# Mutating an antibody Fv against a Curtobacterium protein

The target is the regulator of ribonuclease activity B domain-containing protein from Curtobacterium.

Target sequence: MWPFRKRPETVPSLPTNPVLQQIVQRGGDLSQPRDWVHFVYFPDGGSARAASARIAAAGWNVAVKPSGVEWYVAADQQNVLVDDARLGEAVRFFEGITAETSGAQWDGYEASI

Starting Fv, numbered sequentially along each chain: VH: QVQLQESGPGLVKPSETLSLTCTVSGFPFRRFAWHWVRQAPGKGLEWLGVIYYNEKTKYNTPFTSRLTISVDTSKNQFSLKLSSVTAADTAVYYCARLPLFDGDHWGQGTLVTVSS VL: EIVLTQSPDFQSVTPKEKVTITCRASQSIRTALHWYQQKPDQSPKLLIKHASELQSGIPSRFSGSGSGTDFTLTINSLEAEDAATYYCQQDFKGRYTFGQGTKLEIK

Predicted structure:
């Protein structure tokens, strides 16, 4: 049995997600870890804080902040590999958050280059 | 529709601090990577710096000792302070969202004149 | 520091002609090159992103091409309203610079 050690030297085939493709276009290396963040907006601080607890329990660093008359949660992970699979898992998770919380809106994500 | 508007004094004395605020309005608001760009009269565009959602900043190298960009998310505002100004800092100052994954948005620009 | 050099600095052109503006980067920036139009007393406006992707709402007479160090903005069949200054801008690896600009006038 070969040792179970990650080898970051391979560059996989072009990712299918347009955001990951744009990272590569700007000189990013998807085989290297990066930071990324998702934004979810809420109509009030109570709903934002309740959702933030669930998001933190799922392994995200969270910040809850007011934004005008709304509130948002910035959920980030630092120094992680972000590929199509991890992105798909995160998208499904945040879609679940917004589906369960009236008035919540997932405003997308971004990643470091 | 996202809109950006610069505000602040149009006249600043040499050696003082230039201070501007950009107010962001409109929905949805996707990111907090916000830029300042300036344009001296009759000259080209010059990138000054960026502030990210986590309040980390990057500044254009000539400005690293004089420039501070900050954000107040409760007001949907971000700000520029440029210390120790000279006549060379006379310019139209733009706040902007530059394209990373979506299109651009620019303020109207505000002229700041550095003069005694 | 990545320097963008545009050519020409200035061009006087006749309507309906094809216009080509170039931008050369001091090192490879892959396709991290964007084109802007600025009319007098107006804010810049994005035309082309990622070297060749036409921004929504921009007329199809504008196109972009190139990768690496050499990039081109093309205006097919110039319109009078295209009189403006054009800038290239790069954001390779999170560093930002603009080219010096190309002023386009209509004869």
């Amino acid at each position: 049995m070969w040792p179970f050690r990650k080898r970051p030297e391979t560059v996989p085939s072009l990712p299918t997600n347009p955001v990951l493709q744009q990272i590569v276009q700007r000189g990013g290396d998807l085989s290297q870890p990066r930071d990324w963040v998702h934004f979810v907006y809420f109509p009030d601080g109570g709903s934002a804080r309740a959702a933030s607890a669930r998001i933190a329990a799922a392994g995200w660093n969270v910040a809850v902040k007011p934004s005008g008359v709304e509130w948002y949660v910035a959920a980030d992970q630092q120094n992680v590999l972000v590929d199509d699979a991890r992105l798909g898992e995160a998208v499904r998770f945040f879609e679940g958050i917004t589906a369960e919380t009236s008035g919540a809106q997932w405003d997308g994500y971004e990643a470091s280059i | 529709q996202v809109q950006l508007q610069e505000s602040g004094p149009g006249l600043v004395k040499p050696s003082e601090t230039l201070s501007l605020t950009c107010t962001v309005s409109g929905f949805p608001f996707r990111r907090f990577a916000w830029h300042w760009v300036r344009q001296a009269p009759g000259k080209g565009l010059e990138w000054l710096g960026v502030i990210y959602y986590n309040e980390k900043t990057k500044y254009n190298t000539p400005f690293t000792s004089r420039l501070t960009i900050s954000v107040d998310t409760s007001k949907n505002q971000f700000s520029l302070k440029l210390s120790s100004v000279t006549a060379a800092d006379t310019a139209v100052y733009y706040c902007a969202r530059l394209p990373l994954f979506d299109g651009d948005h620019w303020g109207q620009g505000t002229l700041v004149t550095v003069s005694s | 520091e990545i320097v963008l050099t545009q050519s020409p600095d200035f061009q006087s052109v006749t309507p309906k002609e094809k216009v080509t503006i170039t931008c050369r980067a001091s090192q490879s920036i892959r396709t991290a090159l964007h084109w802007y139009q600025q009319k007098p007393d107006q804010s810049p406006k994005l035309l082309i992103k990622h070297a060749s992707e036409l921004q929504s709402g921009i007329p199809s007479r504008f196109s972009g091409s190139g990768s690496g160090t050499d990039f081109t903005l093309t205006i097919n069949s110039l319109e009078a309203e295209d009189a403006a200054t054009y800038y290239c801008q790069q954001d390779f690896k999170g560093r930002y610079t603009f080219g010096q600009g190309t002023k386009l006038e209509i004869k």

Every structure and change in binding described here is computed, not measured.

## Heavy Y53R, heavy E55G and light T31V

Heavy Y53 lies against target strand residues V37, F39 and D76, heavy E55 forms a salt bridge with target K65, and light T31 grazes target Q25. How does this variant compare with the starting design, our reference?

Prediction: The modelled interface deteriorates sharply, and the Fv cannot be placed reliably. Losing aromatic packing and a charge pair together is a plausible cause.

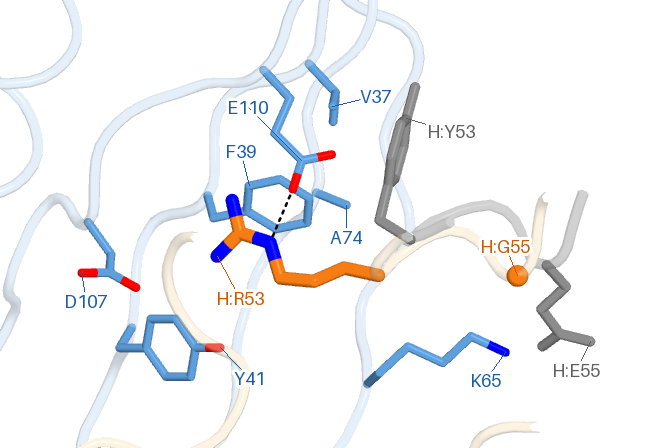
Heavy Y53R and E55G, old side chains gray and new ones orange, with target V37, F39 and K65 in blue. Only one of the repeated predictions is pictured each time, with dashes for its possible hydrogen bonds; the discussion ignores those that don't recur across predictions.

## Heavy F101R and light T31N

Heavy F101, in CDR-H3, nestles against target V19, Q22, I23 and E110, while light T31 brushes target Q25. What do arginine and asparagine do here?

Prediction: Predicted binding is about the same. Heavy R101 retains target V19 and hydrogen-bonds to the backbone of target Y109, light N31 meets target Q25, and heavy L100 reaches target E110. These gains may offset the lost ring.

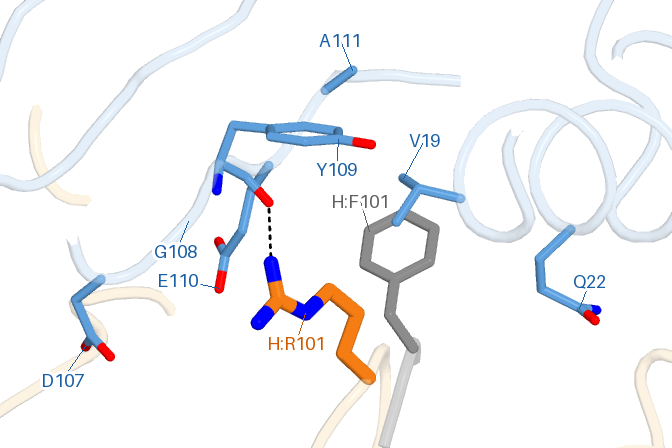
Heavy F101R with target V19, Q22, Y109 and E110.

## Heavy E55M, light D91W and light F92Y

Heavy E55 pairs with target K65. In CDR-L3, light D91 forms a salt bridge with target R26, and light F92 rests against target R26 and G27. What follows when both acids become hydrophobic and the ring gains a hydroxyl?

Prediction: Predicted binding is much weaker, with no dependable binding geometry. The likely cost is leaving the target's positive charges without partners.

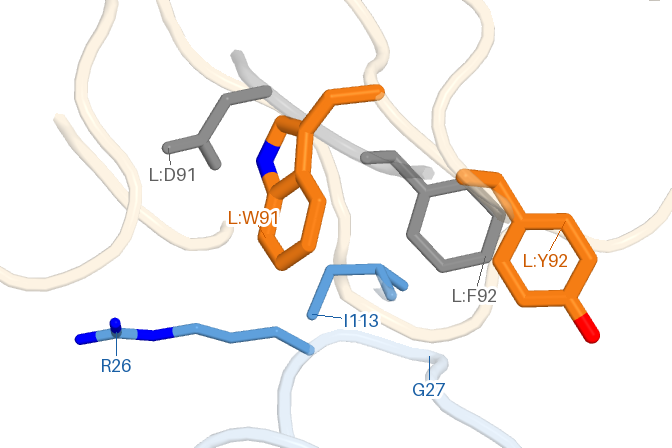
Light D91W and F92Y with target R26, G27 and I113.

## Heavy F27S and light A32L

Heavy F27 contacts target E70 and Q105, and light A32 sits against target R26. What if the first shrinks while the second grows?

Prediction: The modelled interface deteriorates greatly, leaving the complex uncertain. Leucine may crowd target R26, and serine cannot supply a ring's packing surface.

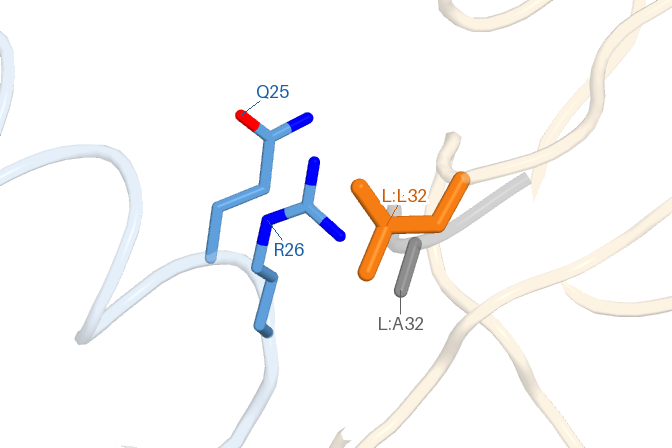
Light A32L with target Q25 and R26.

## Heavy F101Y, light D91P and light K93G

Heavy F101 covers the target helix at V19 and Q22. Light D91 pairs with the charge of target R26, while light K93 bonds to that residue backbone to backbone. How do tyrosine, proline and glycine fare?

Prediction: Far weaker binding is predicted, and no clear arrangement emerges. Proline removes the acid and, together with glycine, may reshape CDR-L3.

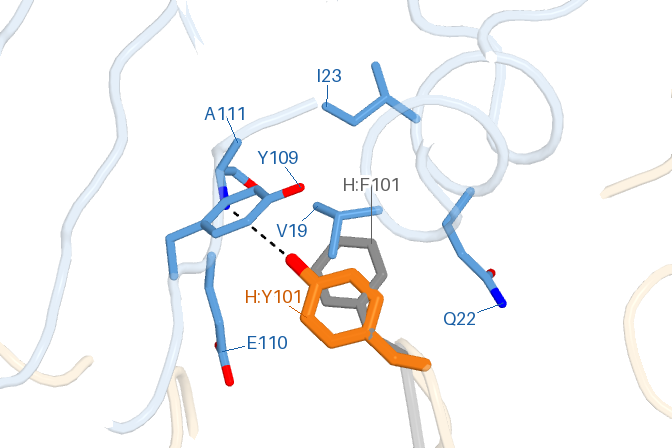
Heavy F101Y with target V19, Q22, I23 and E110.

## Heavy F32V, Y53P and P99L

Heavy F32 skims target F39, heavy Y53 lies on target V37, F39 and D76, and the backbone of heavy P99 hydrogen-bonds to target R26. What comes of a mutation in each heavy CDR?

Prediction: The modelled interface deteriorates severely, and the Fv's position is unresolved. Adding one proline and removing another could distort the loops, on top of the lost aromatic surface.

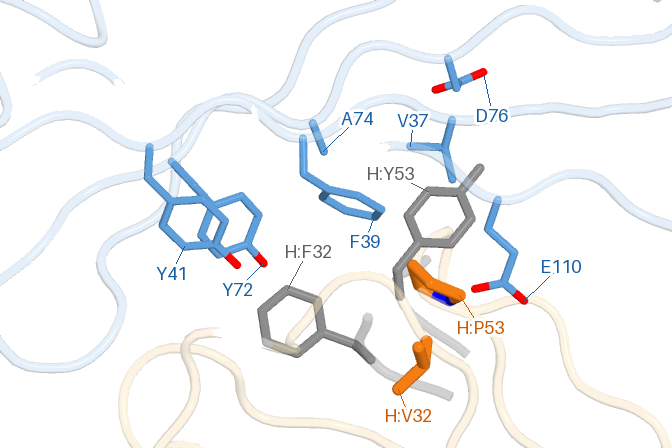
Heavy Y53P and F32V with target V37, F39 and D76.

## Light T31Q and D91G

Light T31 only just reaches target Q25, and light D91 pairs with target R26. What happens with a longer polar side chain at one site and none at the other?

Prediction: Predicted binding is far weaker, with no trustworthy placement. Every variant lacking light D91 has fared this way, suggesting that its salt bridge matters, although none changes it alone.

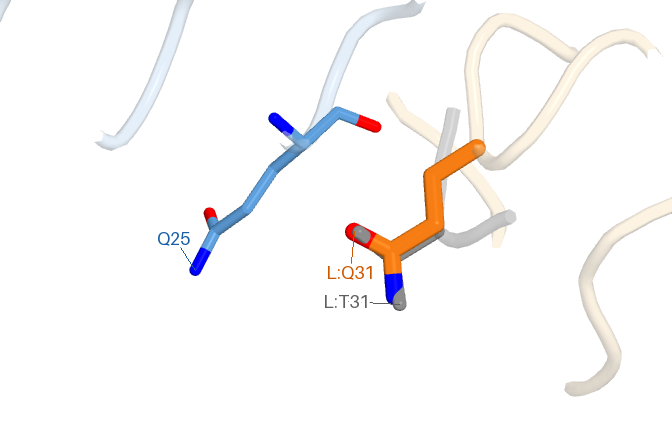
Light T31Q with target Q25.

## Heavy F27Y, F29L and F101H

Heavy F27 touches target E70 and Q105, heavy F29 bonds through its backbone to target Y41, and heavy F101 meets target V19, Q22, I23 and E110. What does replacing these phenylalanines do?

Prediction: Predicted binding changes little, so the starting design remains the reference. Heavy Y27 has no lasting contact, heavy L29 grazes target Y72, and heavy H101 retains only target V19. New packing, of heavy P28 with target Y41 and heavy F32 with target S112, may compensate.

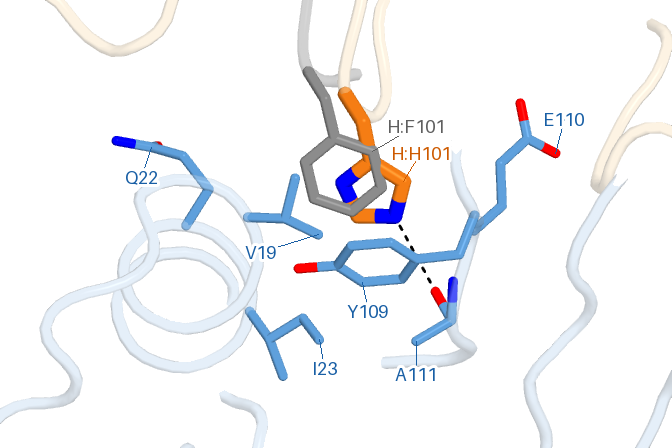
Heavy F101H with target V19, Q22, I23 and E110.

## Heavy L100S, heavy F101L and light K93L

Heavy L100 leans on target R26 and bonds to it through the backbone, heavy F101 lies by target V19 and Q22, and light K93 meets target R26 and G27. What if CDR-H3 is trimmed and the lysine loses its charge?

Prediction: Predicted binding is stronger, and this variant becomes the reference. Heavy L101 fits against target P18 and V19 and gains a backbone hydrogen bond to target Q22, which heavy S100 merely brushes. Light L93 keeps the lysine's contacts. Leucine may suit the target helix better than a ring does, but the mutations share the credit.

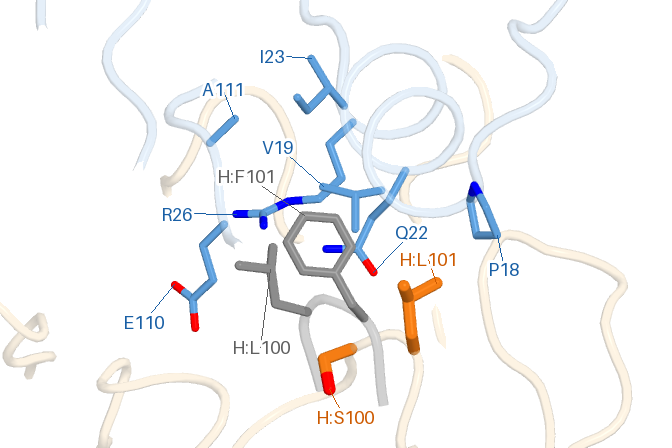
Heavy F101L and L100S with target P18, V19, Q22 and R26.

## Heavy Y53I and light Y96W

Heavy Y53 now rests on target V37 and F39, while light Y96 makes no persistent contact. How do isoleucine and tryptophan compare?

Prediction: The modelled interface deteriorates. Heavy I53 meets target F39 and Y72, and light W96 finds no stable partner. Hydrogen bonds from heavy N76 to target S67 and light E53 to target Q25 disappear, hinting that the Fv shifts.

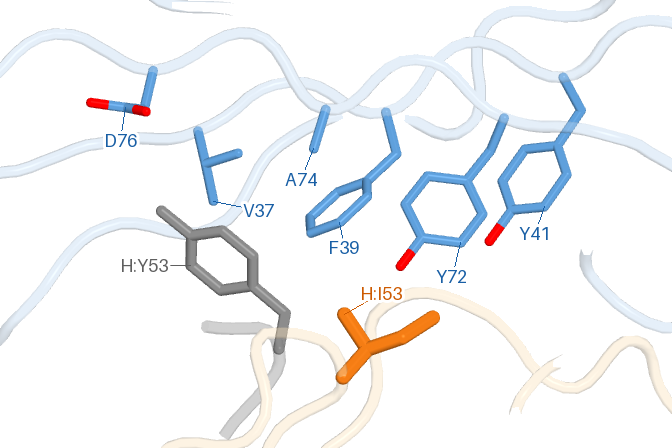
Heavy Y53I with target V37, F39 and Y72.

## Heavy P28F, light A32S and light L93K

Heavy P28 has no regular partner, light A32 abuts target R26, and light L93 meets target R26 and G27. What do a ring, a hydroxyl and the restored lysine bring?

Prediction: Weaker binding is predicted. Heavy F28 reaches target Y41 and Q105, and light K93 preserves the existing contacts, but light S32 only skims target Q25 and R26. That looser fit, with hydrogen bonds lost to target Q22 and Q25, may outweigh the added ring.

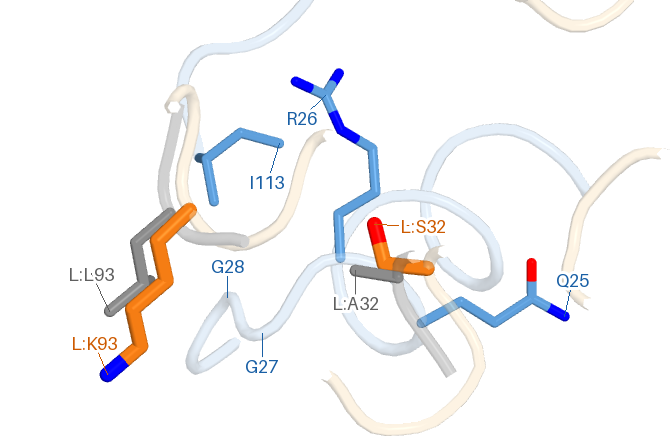
Light L93K and A32S with target Q25, R26 and G27.

## Heavy R31N and W34P

In CDR-H1, heavy R31 lies against target E110, and heavy W34 has no sustained contact with the target. What is the effect of asparagine and proline?

Prediction: The modelled interface improves, and both mutations enter the reference. Heavy N31 settles against target F39 and Y72, hydrogen-bonding to target Y41 and Y72, while heavy Y53 gains a hydrogen bond to target D76. A short amide plausibly suits the target's tyrosines. Heavy P34 makes no lasting contact, but could act through loop shape.

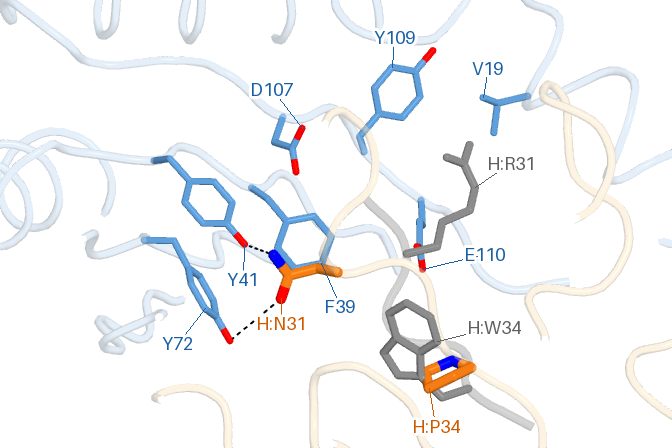
Heavy R31N and W34P with target F39, Y41, Y72 and E110.

## Light H50Y and F92M

Light H50 touches target Q22 and hydrogen-bonds to target Q25, while light F92 covers target R26 and G27. How does the target helix receive tyrosine and methionine?

Prediction: Predicted binding is weaker. Both new side chains maintain the packing, but light Y50 lacks the hydrogen bond. Target R26 gains bonds to the light chain, yet salt bridges from heavy R30 to target D107 and heavy E55 to target K65 vanish, perhaps the greater cost.

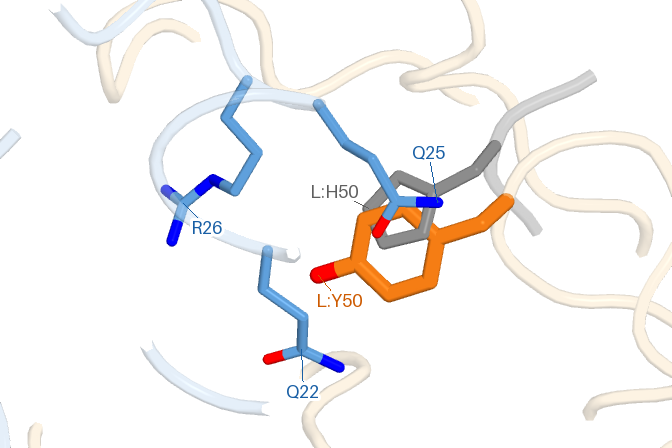
Light H50Y with target Q22, Q25 and R26.

## Heavy F32Y, light E53S and light F92Q

Heavy F32 contacts target E110, light E53 brushes target Q25, and light F92 lies over target R26 and G27. What if both phenylalanines turn more polar and the acid becomes serine?

Prediction: The modelled interface deteriorates steeply, with no reliable geometry. Losing the ring over target R26 may contribute, but the cause cannot be separated out.

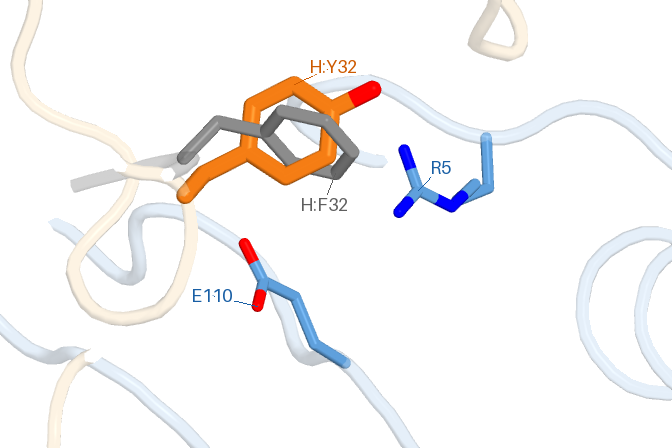
Heavy F32Y with target R5 and E110, the variant overlaid on the reference pose.

## Heavy P28I, light R30S and light L93S

Heavy P28 grazes target D107. Light R30 and L93 both contact target G27, and the latter's backbone bonds to target R26. What do isoleucine and a pair of serines offer?

Prediction: Much weaker binding is predicted, and the Fv has no settled position. Serines may be too small to cover target G27, which has no side chain to fill the gap.

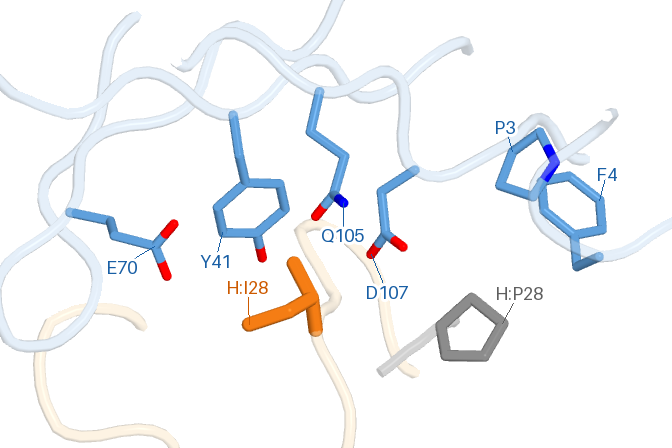
Heavy P28I with target Y41, E70, Q105 and D107, the variant overlaid on the reference pose.

## Heavy N31R and L101I

Heavy N31 hydrogen-bonds to target Y41 and Y72, and heavy L101 sits against target P18, V19 and Q22. What happens when arginine returns and leucine gives way to its isomer?

Prediction: Predicted binding holds roughly level, and the reference stays. Heavy I101 reproduces the leucine's contacts, while heavy R31 meets target F39, D107 and G108 and bonds to the backbone of target D107. Asparagine therefore seems not to be essential to the earlier gain.

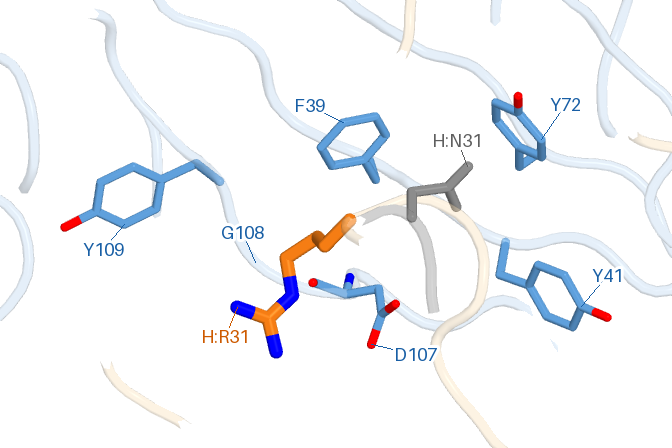
Heavy N31R with target F39, Y41, Y72 and D107.

## Heavy P28S and light L93K

Heavy P28 lightly touches target D107, and light L93 meets target R26 and G27. Where do serine and lysine lead?

Prediction: The modelled interface deteriorates greatly, leaving no credible arrangement. The contacts do not explain this, since lysine makes the same ones as leucine in earlier designs.

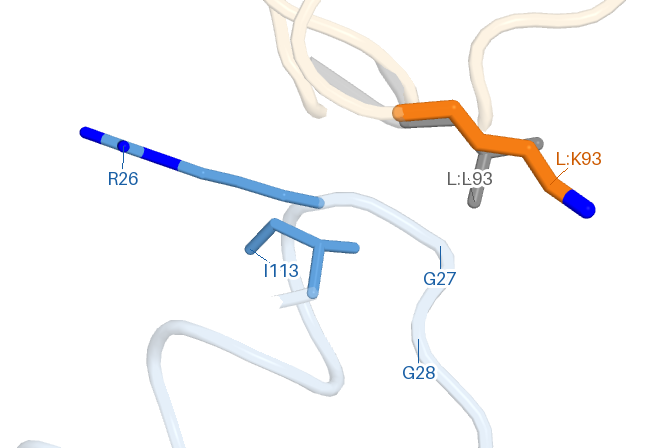
Light L93K with target R26 and G27, the variant overlaid on the reference pose.

## Heavy P28R and S100I

Heavy P28 is at the fringe of target D107, and heavy S100 skims target Q22 and R26. What do larger side chains do at these sites?

Prediction: Predicted binding is stronger, making this variant the reference. Heavy R28 forms salt bridges with target E70 and D107, hydrogen-bonds to target Q105 and lies along target Y41. Heavy I100 remains marginal, and hydrogen bonds from heavy N31 to target Y72 and heavy P99 to target R26 are lost. Matching the acidic patch probably drives the gain, though the arginine is not tested alone.

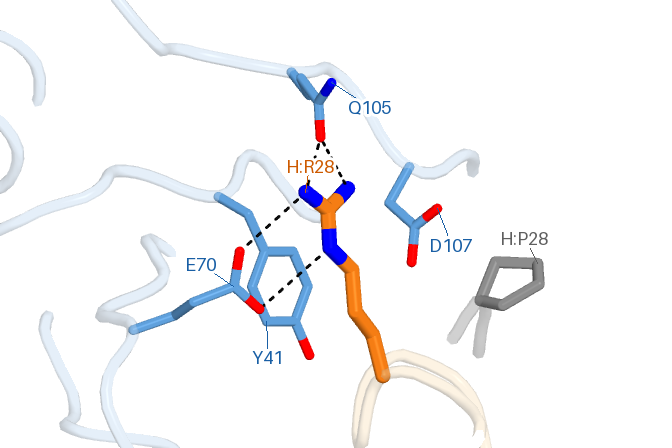
Heavy P28R with target Y41, E70, Q105 and D107, the previous binder overlaid on the new pose.

## What the predictions favor

The best design overall carries heavy P28R, R31N, W34P, L100I and F101L, with light K93L. Its predicted binding is far stronger than that of the start, and its interface is modelled with confidence.

Final sequence: VH: QVQLQESGPGLVKPSETLSLTCTVSGFRFRNFAPHWVRQAPGKGLEWLGVIYYNEKTKYNTPFTSRLTISVDTSKNQFSLKLSSVTAADTAVYYCARLPILDGDHWGQGTLVTVSS VL: EIVLTQSPDFQSVTPKEKVTITCRASQSIRTALHWYQQKPDQSPKLLIKHASELQSGIPSRFSGSGSGTDFTLTINSLEAEDAATYYCQQDFLGRYTFGQGTKLEIK

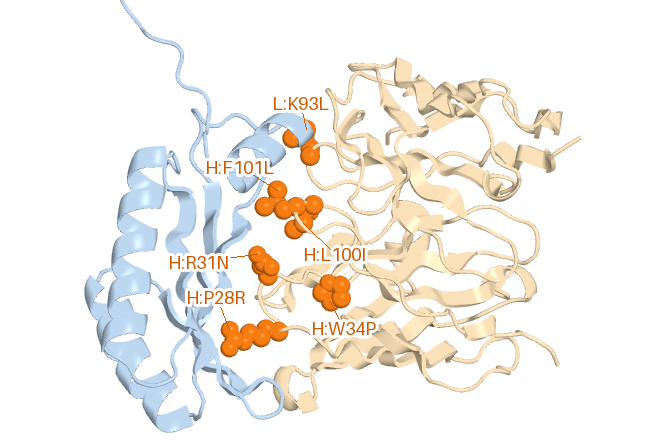
The whole final complex, target pale blue and binder pale orange, with side chains that differ from the start as orange spheres.

Around target R26 and G27, the predictions favor an acid at light 91, a small alanine at light 32, phenylalanine at light 92, leucine at light 93 and arginine at light 30. Along the target helix, they favor histidine at light 50 and an aliphatic side chain at heavy 101, although that position tolerates variety.

On the target strands, they favor complementary charges: arginines at heavy 28 and 30 for the acidic patch of target E70 and D107, and an acid at heavy 55 for target K65. Tyrosine at heavy 53 offers both a ring for target V37 and F39 and a hydrogen bond to target D76.

The changes to avoid are removing the acids at light 91 or heavy 55, replacing the rings at heavy 53 or light 92, enlarging light 32, and shrinking the side chains around target G27. Each accompanies weaker predicted binding, though always alongside other mutations, so its individual cost remains an inference.